Engineer: A loop proline marks this site on the target, a DUF1330 domain-containing protein from Alphaproteobacteria. The binder is a helical minibinder of 94 residues.

The target sequence: MTAHVIVIAKPDPGKAAGAKKYAESVQPLLKAAGVAPKLKGPIVETLAGKSSPATALVLEFPDHAAAKAFFEQEAYQDLIPLRDDSFLHMEIHILGPSA

The starting binder: SNAEAFAGKAERMLEELKEASLEEFLEKLQEFAQYLLGFYIMMGDDEAARLVREFLERIGEVVEVRAGEAGGEKEREKKERFEKLAREILAQIQ

A model of the two together, with the target as the first chain:
């Protein structure tokens, strides 16, 4: 059963080079996994919540195990320090199957 | 479209920036910069680059007017901080 990952992000504009490098470094990993965004867009209005994030992205994986393995692979794990340094807010969640 | 949705919110943020108090101006500027950079990083195409450049220029016009009106050290410092931030963002969309 396919699994979806939601990413909600707010880059630090004072770390623009790092934020761009993170995004560029993740792209080949997603391509190698055969994953393209199912949905992406700017967040035009936040109706509730304190973070006020900038963008949202939904990725589609073959299953939960594939989604988890993508984020557990060494190549992605190596990017976590850059991610945490370059983004003011970053949420990455694996969603359950849809009804 | 994503470009139309982006531009609609960006227009509203620009208007809010024009009306902001001095203290709130920095918060709104930071939020606006986060939005601009986030959009470019997500999209990465020529249209996104063009739109982000356009709004950075328009913010610069607002900052210039505010620095002229108040004339104080704080307003000039905020202009300098905006200019540094804009250069950082613009370097990434080249």
């Amino acid at each position: 059963m396919t699994a979806h990952v939601i990413v909600i992000a707010k880059p630090d504009p004072g770390k623009a080079a790092g934020a761009k490098k993170y995004a560029e470094s993740v792209q080949p990993l997603l391509k190698a996994a055969g994953v393209a965004p199912k949905l992406k867009g700017p967040i035009v209005e936040t109706l509730a919540g304190k973070s006020s994030p900038a963008t949202a992205l939904v990725l589609e994986f073959p299953d939960h195990a594939a989604a988890k393995a993508f984020f557990e692979q060494e190549a992605y794990q190596d990017l976590i320090p850059l991610r945490d340094d370059s983004f003011l807010h970053m949420e990455i969640h694996i969603l359950g199957p849809s009804a | 479209s994503n470009a139309e949705a982006f531009a609609g919110k960006a227009e509203r943020m620009l208007e809010e920036l024009k009306e902001a108090s001095l203290e709130e101006f920095l918060e709104k500027l930071q939020e606006f910069a986060q939005y601009l950079l986030g959009f470019y990083i997500m999209m990465g195409d020529d249209e996104a680059a063009r739109l982000v450049r356009e709004f950075l220029e328009r913010i610069g016009e607002v900052v210039e007017v505010r620095a002229g009106e108040a004339g104080g050290e704080k307003e000039r410092e905020k202009k300098e901080r905006f200019e540094k931030l804009a250069r950082e963002i613009l370097a990434q969309i080249q």

Analyst: That is the target's Pro13, which meets binder helices 2 and 4. Helices 1 and 2 cover a second target patch, from Lys40 to Val44. All structures and binding changes here are predictions, not measurements.

Engineer: Binder Met42, in helix 2, lies against target Lys40, Gly41, Pro42 and Thr55, its backbone hydrogen-bonded to Lys40. How does M42Y affect the favourability of binding?

Analyst: It is predicted to drop sharply, and no reliable pose emerges. The rigid ring may fit this parent sequence less readily than flexible methionine.

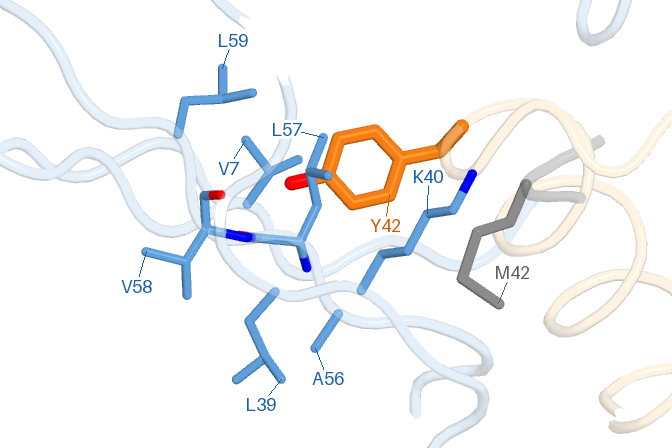
M42Y laid onto the parent pose near target Lys40 and Leu57, with the old side chain gray, the new one orange and target residues blue. Only one of the repeated predictions is pictured each time, with dashes for its possible hydrogen bonds; a bond that most other predictions lack is treated as absent in the text.

Engineer: Glu88, in binder helix 4, touches target Gly14. If the parent sequence acquires E88Y, which way does binding move?

Analyst: Far downward, the prediction says, with the complex left uncertain. Tyrosine may be too bulky this close to the loop.

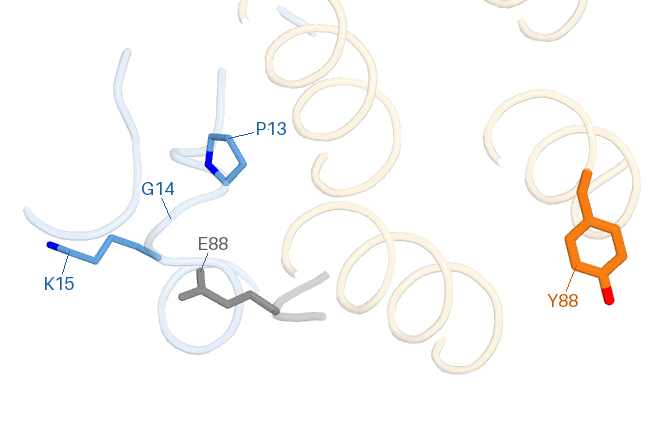
E88Y overlaid on the parent pose beside target Pro13, Gly14 and Lys15.

Engineer: Binder Asn2, in helix 1, hydrogen-bonds to the target's Lys40 backbone and touches Pro42. Briefly: N2Y and binding?

Analyst: Greatly impaired in the model, with no dependable placement. A large ring probably cannot stand in for the small amide.

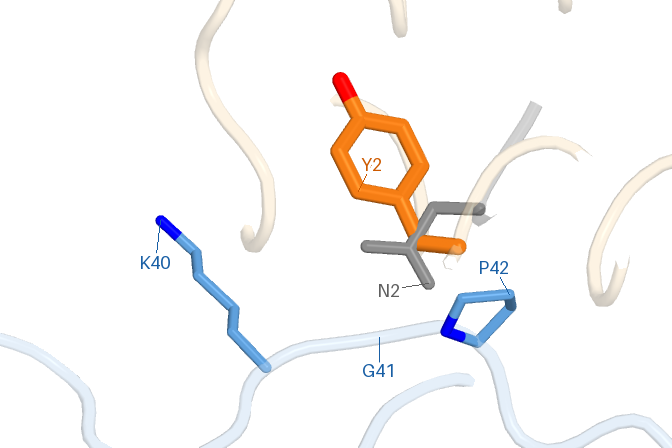
N2Y with target Lys40, Gly41 and Pro42.

Engineer: Binder Gln34, in helix 2, meets target Lys10, Pro13 and Leu88. Would the Q34W variant be preferred?

Analyst: No, the parent sequence is predicted to bind far better. The variant has no convincing pose, perhaps because the indole crowds the Pro13 loop.

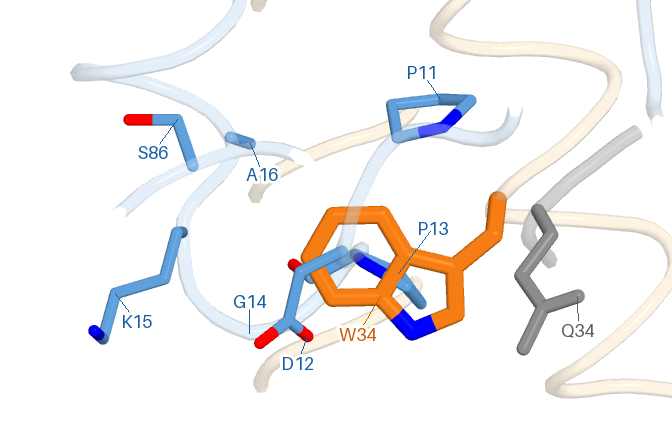
Q34W superimposed on the parent pose near target Pro11 through Ala16.

Engineer: Back to binder Met42, against target Lys40 to Pro42 and Thr55. Does M42H improve complementarity?

Analyst: No, computed binding is much worse and the placement uncertain. A shorter, polar ring may replace methionine's nonpolar packing poorly.

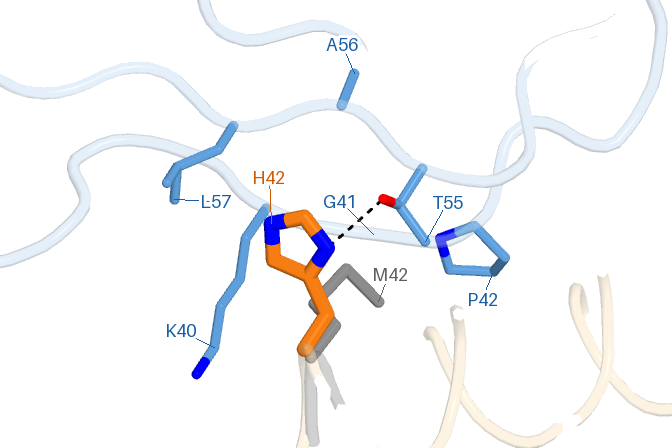
M42H among target Lys40, Gly41, Pro42 and Thr55.

Engineer: Binder Ala5, in helix 1, only grazes target Pro42 and Val44. After A5L, does the binder attach better?

Analyst: No, it is expected to attach less well. Leucine does reach Val44, so the contacts do not explain the loss.

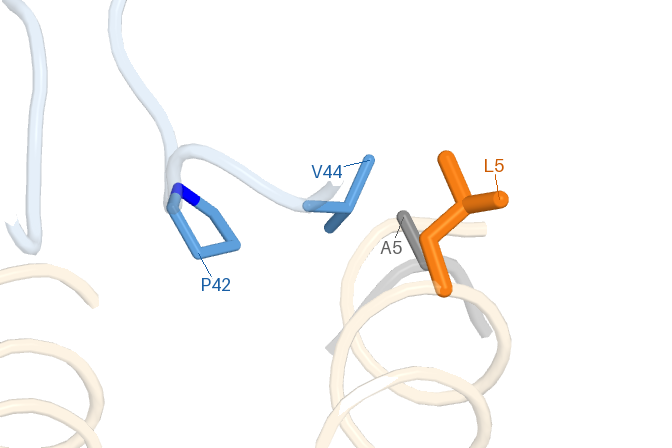
A5L beside target Pro42 and Val44.

Engineer: Binder Gln92, in helix 4, rests on target Ala16, Ala17 and Lys20, its backbone hydrogen-bonded to that lysine. What does Q92H do to the favourability of binding?

Analyst: It falls steeply in the prediction, leaving no trustworthy pose. Histidine may lack the flexibility to follow this target helix.

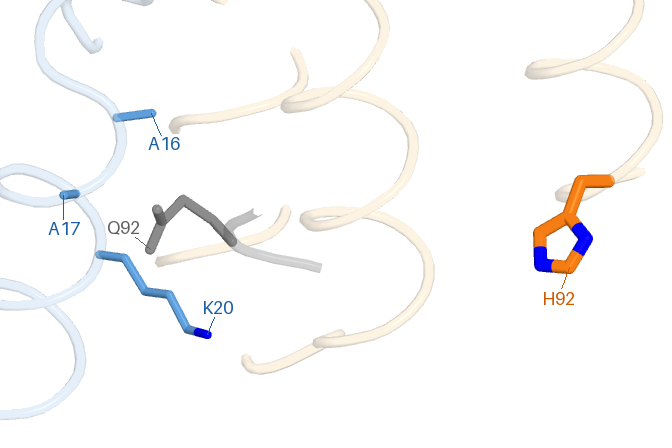
Q92H laid onto the parent pose by target Ala16, Ala17 and Lys20.

Engineer: Binder Glu31, in helix 2, just brushes target Ser52. If the parent sequence takes on E31D, where does binding go?

Analyst: Upward in the model, so this variant becomes the parent sequence. Asp31 forms a salt bridge with target Lys10, suggesting that the shorter side chain places the same charge better. Binder Gln30 also gains target Pro13, binder Tyr35 gains target Ala54, and binder Gln34 trades target Leu88 for a hydrogen bond to the Ser52 backbone.

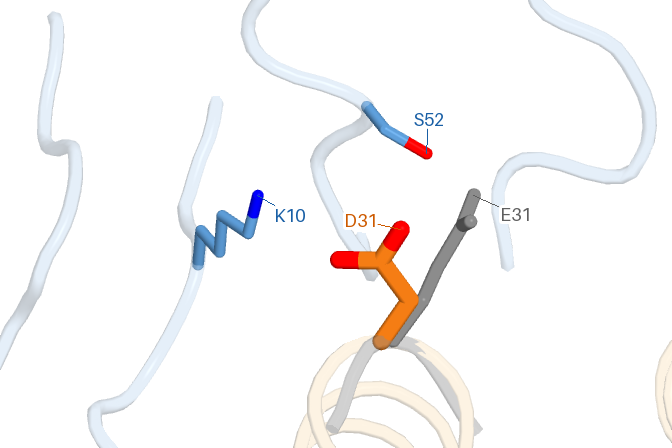
E31D with target Lys10 and Ser52.

Engineer: Binder Gln30, in helix 2, now leans on target Pro13. In short: Q30S and binding?

Analyst: Severely impaired, by prediction. Serine scarcely reaches Pro13, and the Asp31 salt bridge disappears. Binder Gln34 leaves target Ser52 to hydrogen-bond with Lys10 and touch Leu88. Glutamine's length at position 30 may hold this whole arrangement in place.

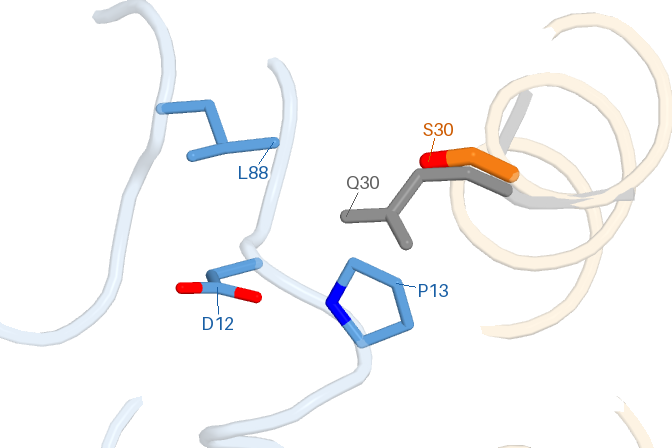
Q30S near target Asp12, Pro13 and Leu88.

Engineer: Binder Met42 still sits by target Lys40 and Thr55. Would the M42R variant be preferred over the parent sequence?

Analyst: No, the parent is expected to bind far better, and the variant finds no settled pose. A positive charge may be unwelcome so near Lys40.

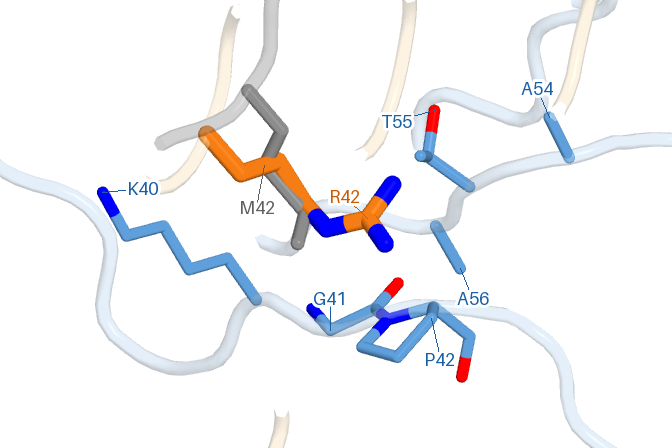
M42R overlaid on the parent pose among target Lys40, Gly41, Pro42 and Thr55.

Engineer: Binder Asn2 has its hydrogen bond to the target's Lys40 backbone. Does N2E improve the fit?

Analyst: No, modelled binding worsens greatly. Glutamate keeps the contact with target Pro42 but loses the hydrogen bond. Unlike an amide, a carboxylate cannot donate to a backbone carbonyl, and its charge may be costly there.

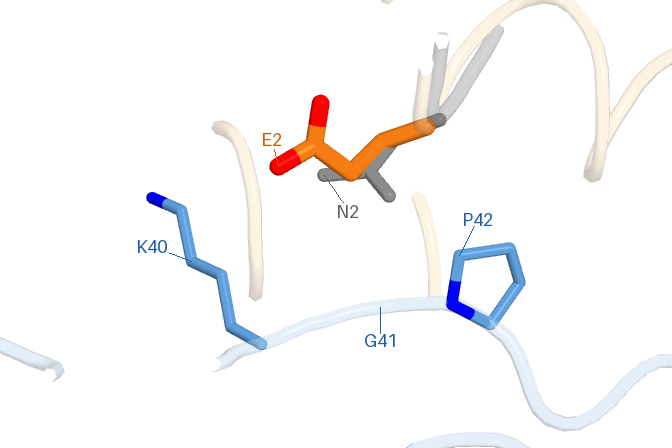
N2E beside target Lys40, Gly41 and Pro42.

Engineer: Binder Ile41, in helix 2, lies against target Ala19 and Lys20. Does the binder attach better after I41W?

Analyst: No, far less well in the prediction, with no reliable complex. Tryptophan is probably too large for the space against that target helix.

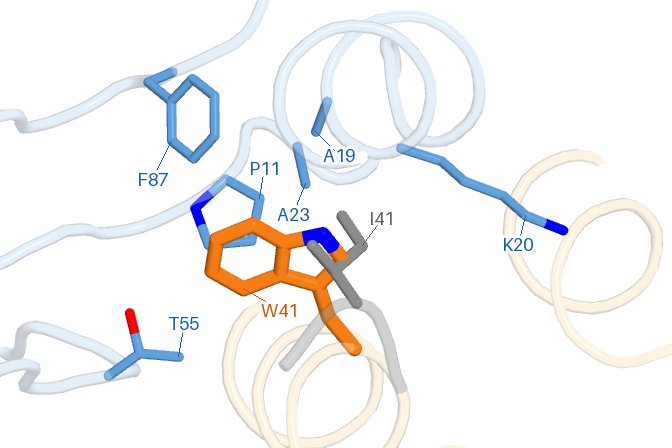
I41W near target Ala19, Lys20 and Ala23.

Engineer: Binder Leu85, in helix 4, touches target Pro13. How is the favourability of binding affected by L85Y?

Analyst: It is predicted to rise, and L85Y joins E31D in the parent sequence. Tyrosine covers both Pro13 and Gly14, plausibly because a flat ring lies well against proline and exposed glycine backbone. Binder Gln30 gains target Leu88, while binder Glu88 picks up target Gly14 and a hydrogen bond to the Ala16 backbone.

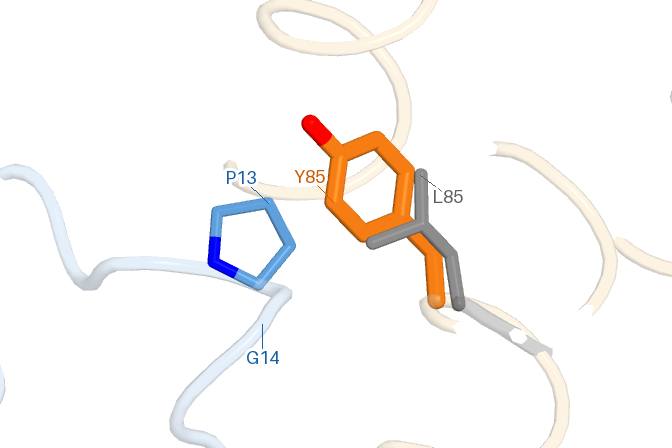
L85Y with target Pro13 and Gly14.

Engineer: Next door, binder Lys84 contacts target Gly14. With K84I, which way would binding move?

Analyst: Probably nowhere; the prediction stays about flat, and the parent keeps lysine. Isoleucine makes no lasting target contact, which suggests that this one contributes little.

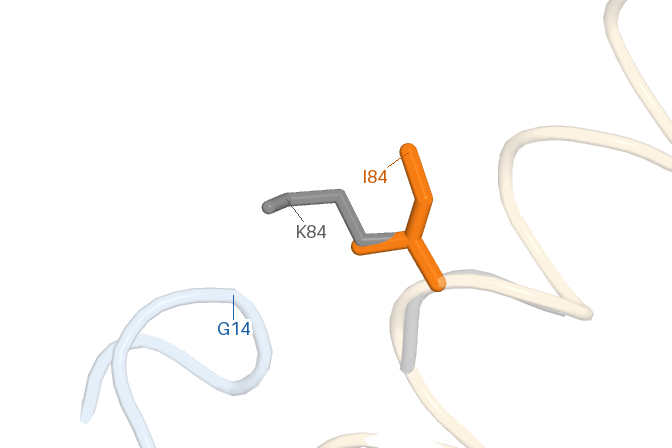
K84I near target Gly14.

Engineer: Binder Asp31 pairs with target Lys10. Briefly: D31T and binding?

Analyst: Computed binding is much weaker. Threonine only skims target Ser52, and losing the charge for the salt bridge is the likely cause.

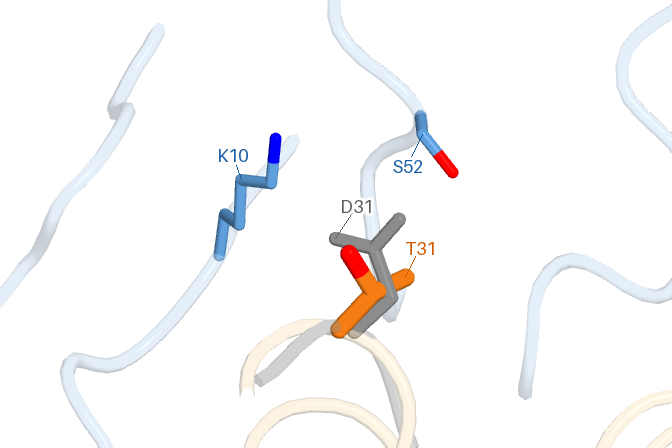
D31T with target Lys10 and Ser52.

Engineer: Binder Gln34 now touches target Lys10, Pro13 and Ala54 and hydrogen-bonds to the Ser52 backbone. Would the Q34A variant be preferred?

Analyst: Yes, it is predicted to bind better, and Q34A enters the parent sequence. Alanine keeps Lys10 and Pro13 while giving up the rest. Its small size and preference for helices may outweigh the lost hydrogen bond, though the contacts alone do not show why.

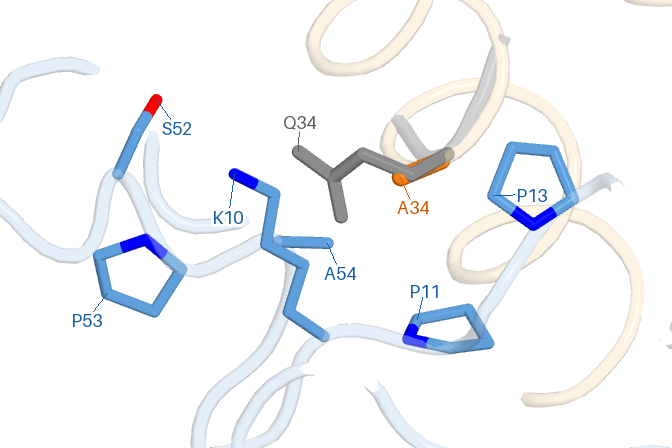
Q34A among target Lys10, Pro13, Ser52 and Ala54.

Engineer: In this parent sequence, binder Met42 meets target Lys40, Gly41 and Thr55. Does M42Y improve complementarity here?

Analyst: No, modelled binding is about unchanged, so methionine stays. Tyrosine keeps the backbone bond to Lys40 and contacts target Ala9, Ala23, Thr55 and Leu57. Binder Phe6 and Met13 gain target Pro42 and Pro53, respectively, and binder Tyr35 replaces Lys9 in bonding to the target's Ile43 backbone. The same mutation is very costly in the starting binder, so the three retained mutations together seem to make it tolerable.

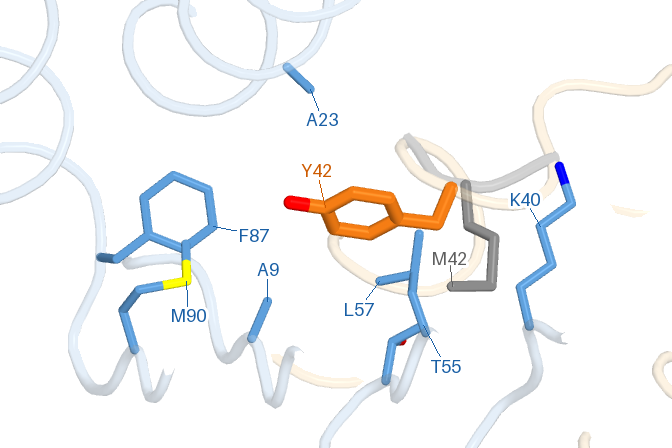
M42Y among target Ala9, Ala23, Lys40, Thr55 and Leu57.

Engineer: Binder Asn2 now touches only target Pro42. After N2Q, does the binder attach better?

Analyst: No, about as before in the prediction, and asparagine stays. Glutamine keeps Pro42 and restores the hydrogen bond to the target's Lys40 backbone. Binder Asp31 gains target Ser52, while binder Tyr35 loses target Ala54. A neutral amide may matter more here than the bond itself.

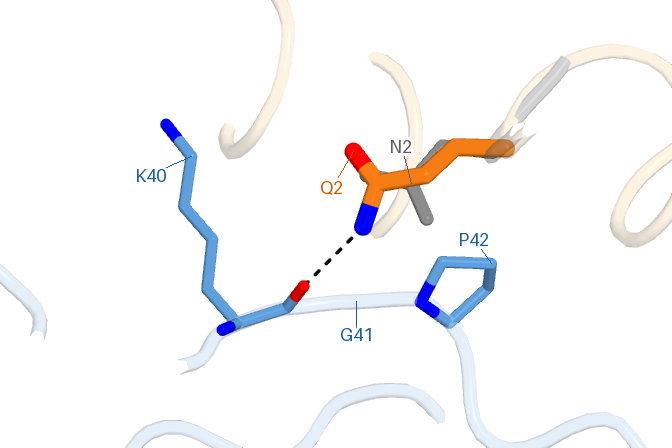
N2Q with target Lys40, Gly41 and Pro42.

Engineer: Binder Tyr85 covers target Pro13 and Gly14. How does Y85H affect the favourability of binding?

Analyst: It goes down in the model. Histidine touches both residues, and binder Phe6 and Met42 gain target Pro42. However, binder Ala34 loses Pro13, binder Lys84 loses Gly14, and binder Glu88 loses its bond to target Ala16. The smaller, more polar ring may seat the loop less snugly.

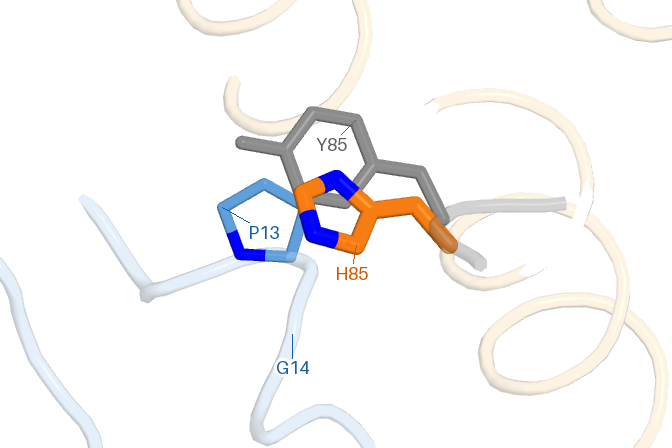
Y85H beside target Pro13 and Gly14.

Engineer: Which design comes out best overall?

Analyst: E31D+Q34A+L85Y, which is predicted to bind far better than the start, with a confidently modelled interface.

Its sequence: SNAEAFAGKAERMLEELKEASLEEFLEKLQDFAAYLLGFYIMMGDDEAARLVREFLERIGEVVEVRAGEAGGEKEREKKERFEKYAREILAQIQ

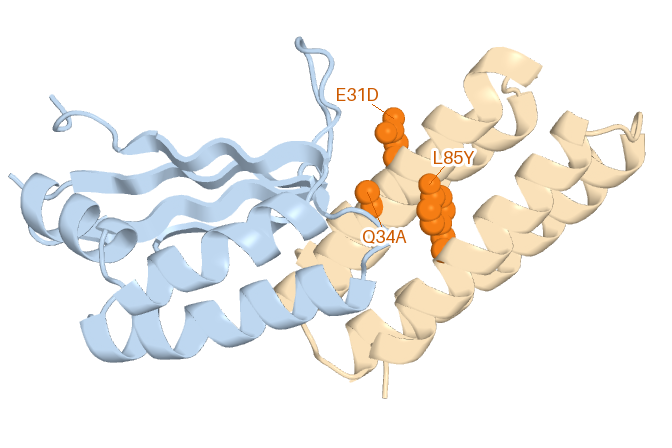
The whole final complex, with the target pale blue, the binder pale orange and the side chains of E31D+Q34A+L85Y as orange spheres.

Engineer: So what does this target want from a binder?

Analyst: The predictions favour a close fit around the target's Pro13 loop, with tyrosine at binder position 85, a small alanine at 34 and glutamine's reach at 30. For target Lys10, they prefer aspartate at binder position 31 over longer glutamate or neutral threonine. Against the target helix bearing Lys20, they favour keeping binder Ile41 and Gln92. Near target Lys40 and Pro42, they favour a neutral amide at binder position 2 and methionine at 42, where tyrosine is tolerated only in the improved background.

They disfavour tryptophan at binder positions 34 and 41, tyrosine at 2 and 88, histidine at 42, 85 and 92, arginine at 42, glutamate at 2 and leucine at 5. An added contact does not by itself improve predicted binding; the size and placement of each side chain appear to matter more.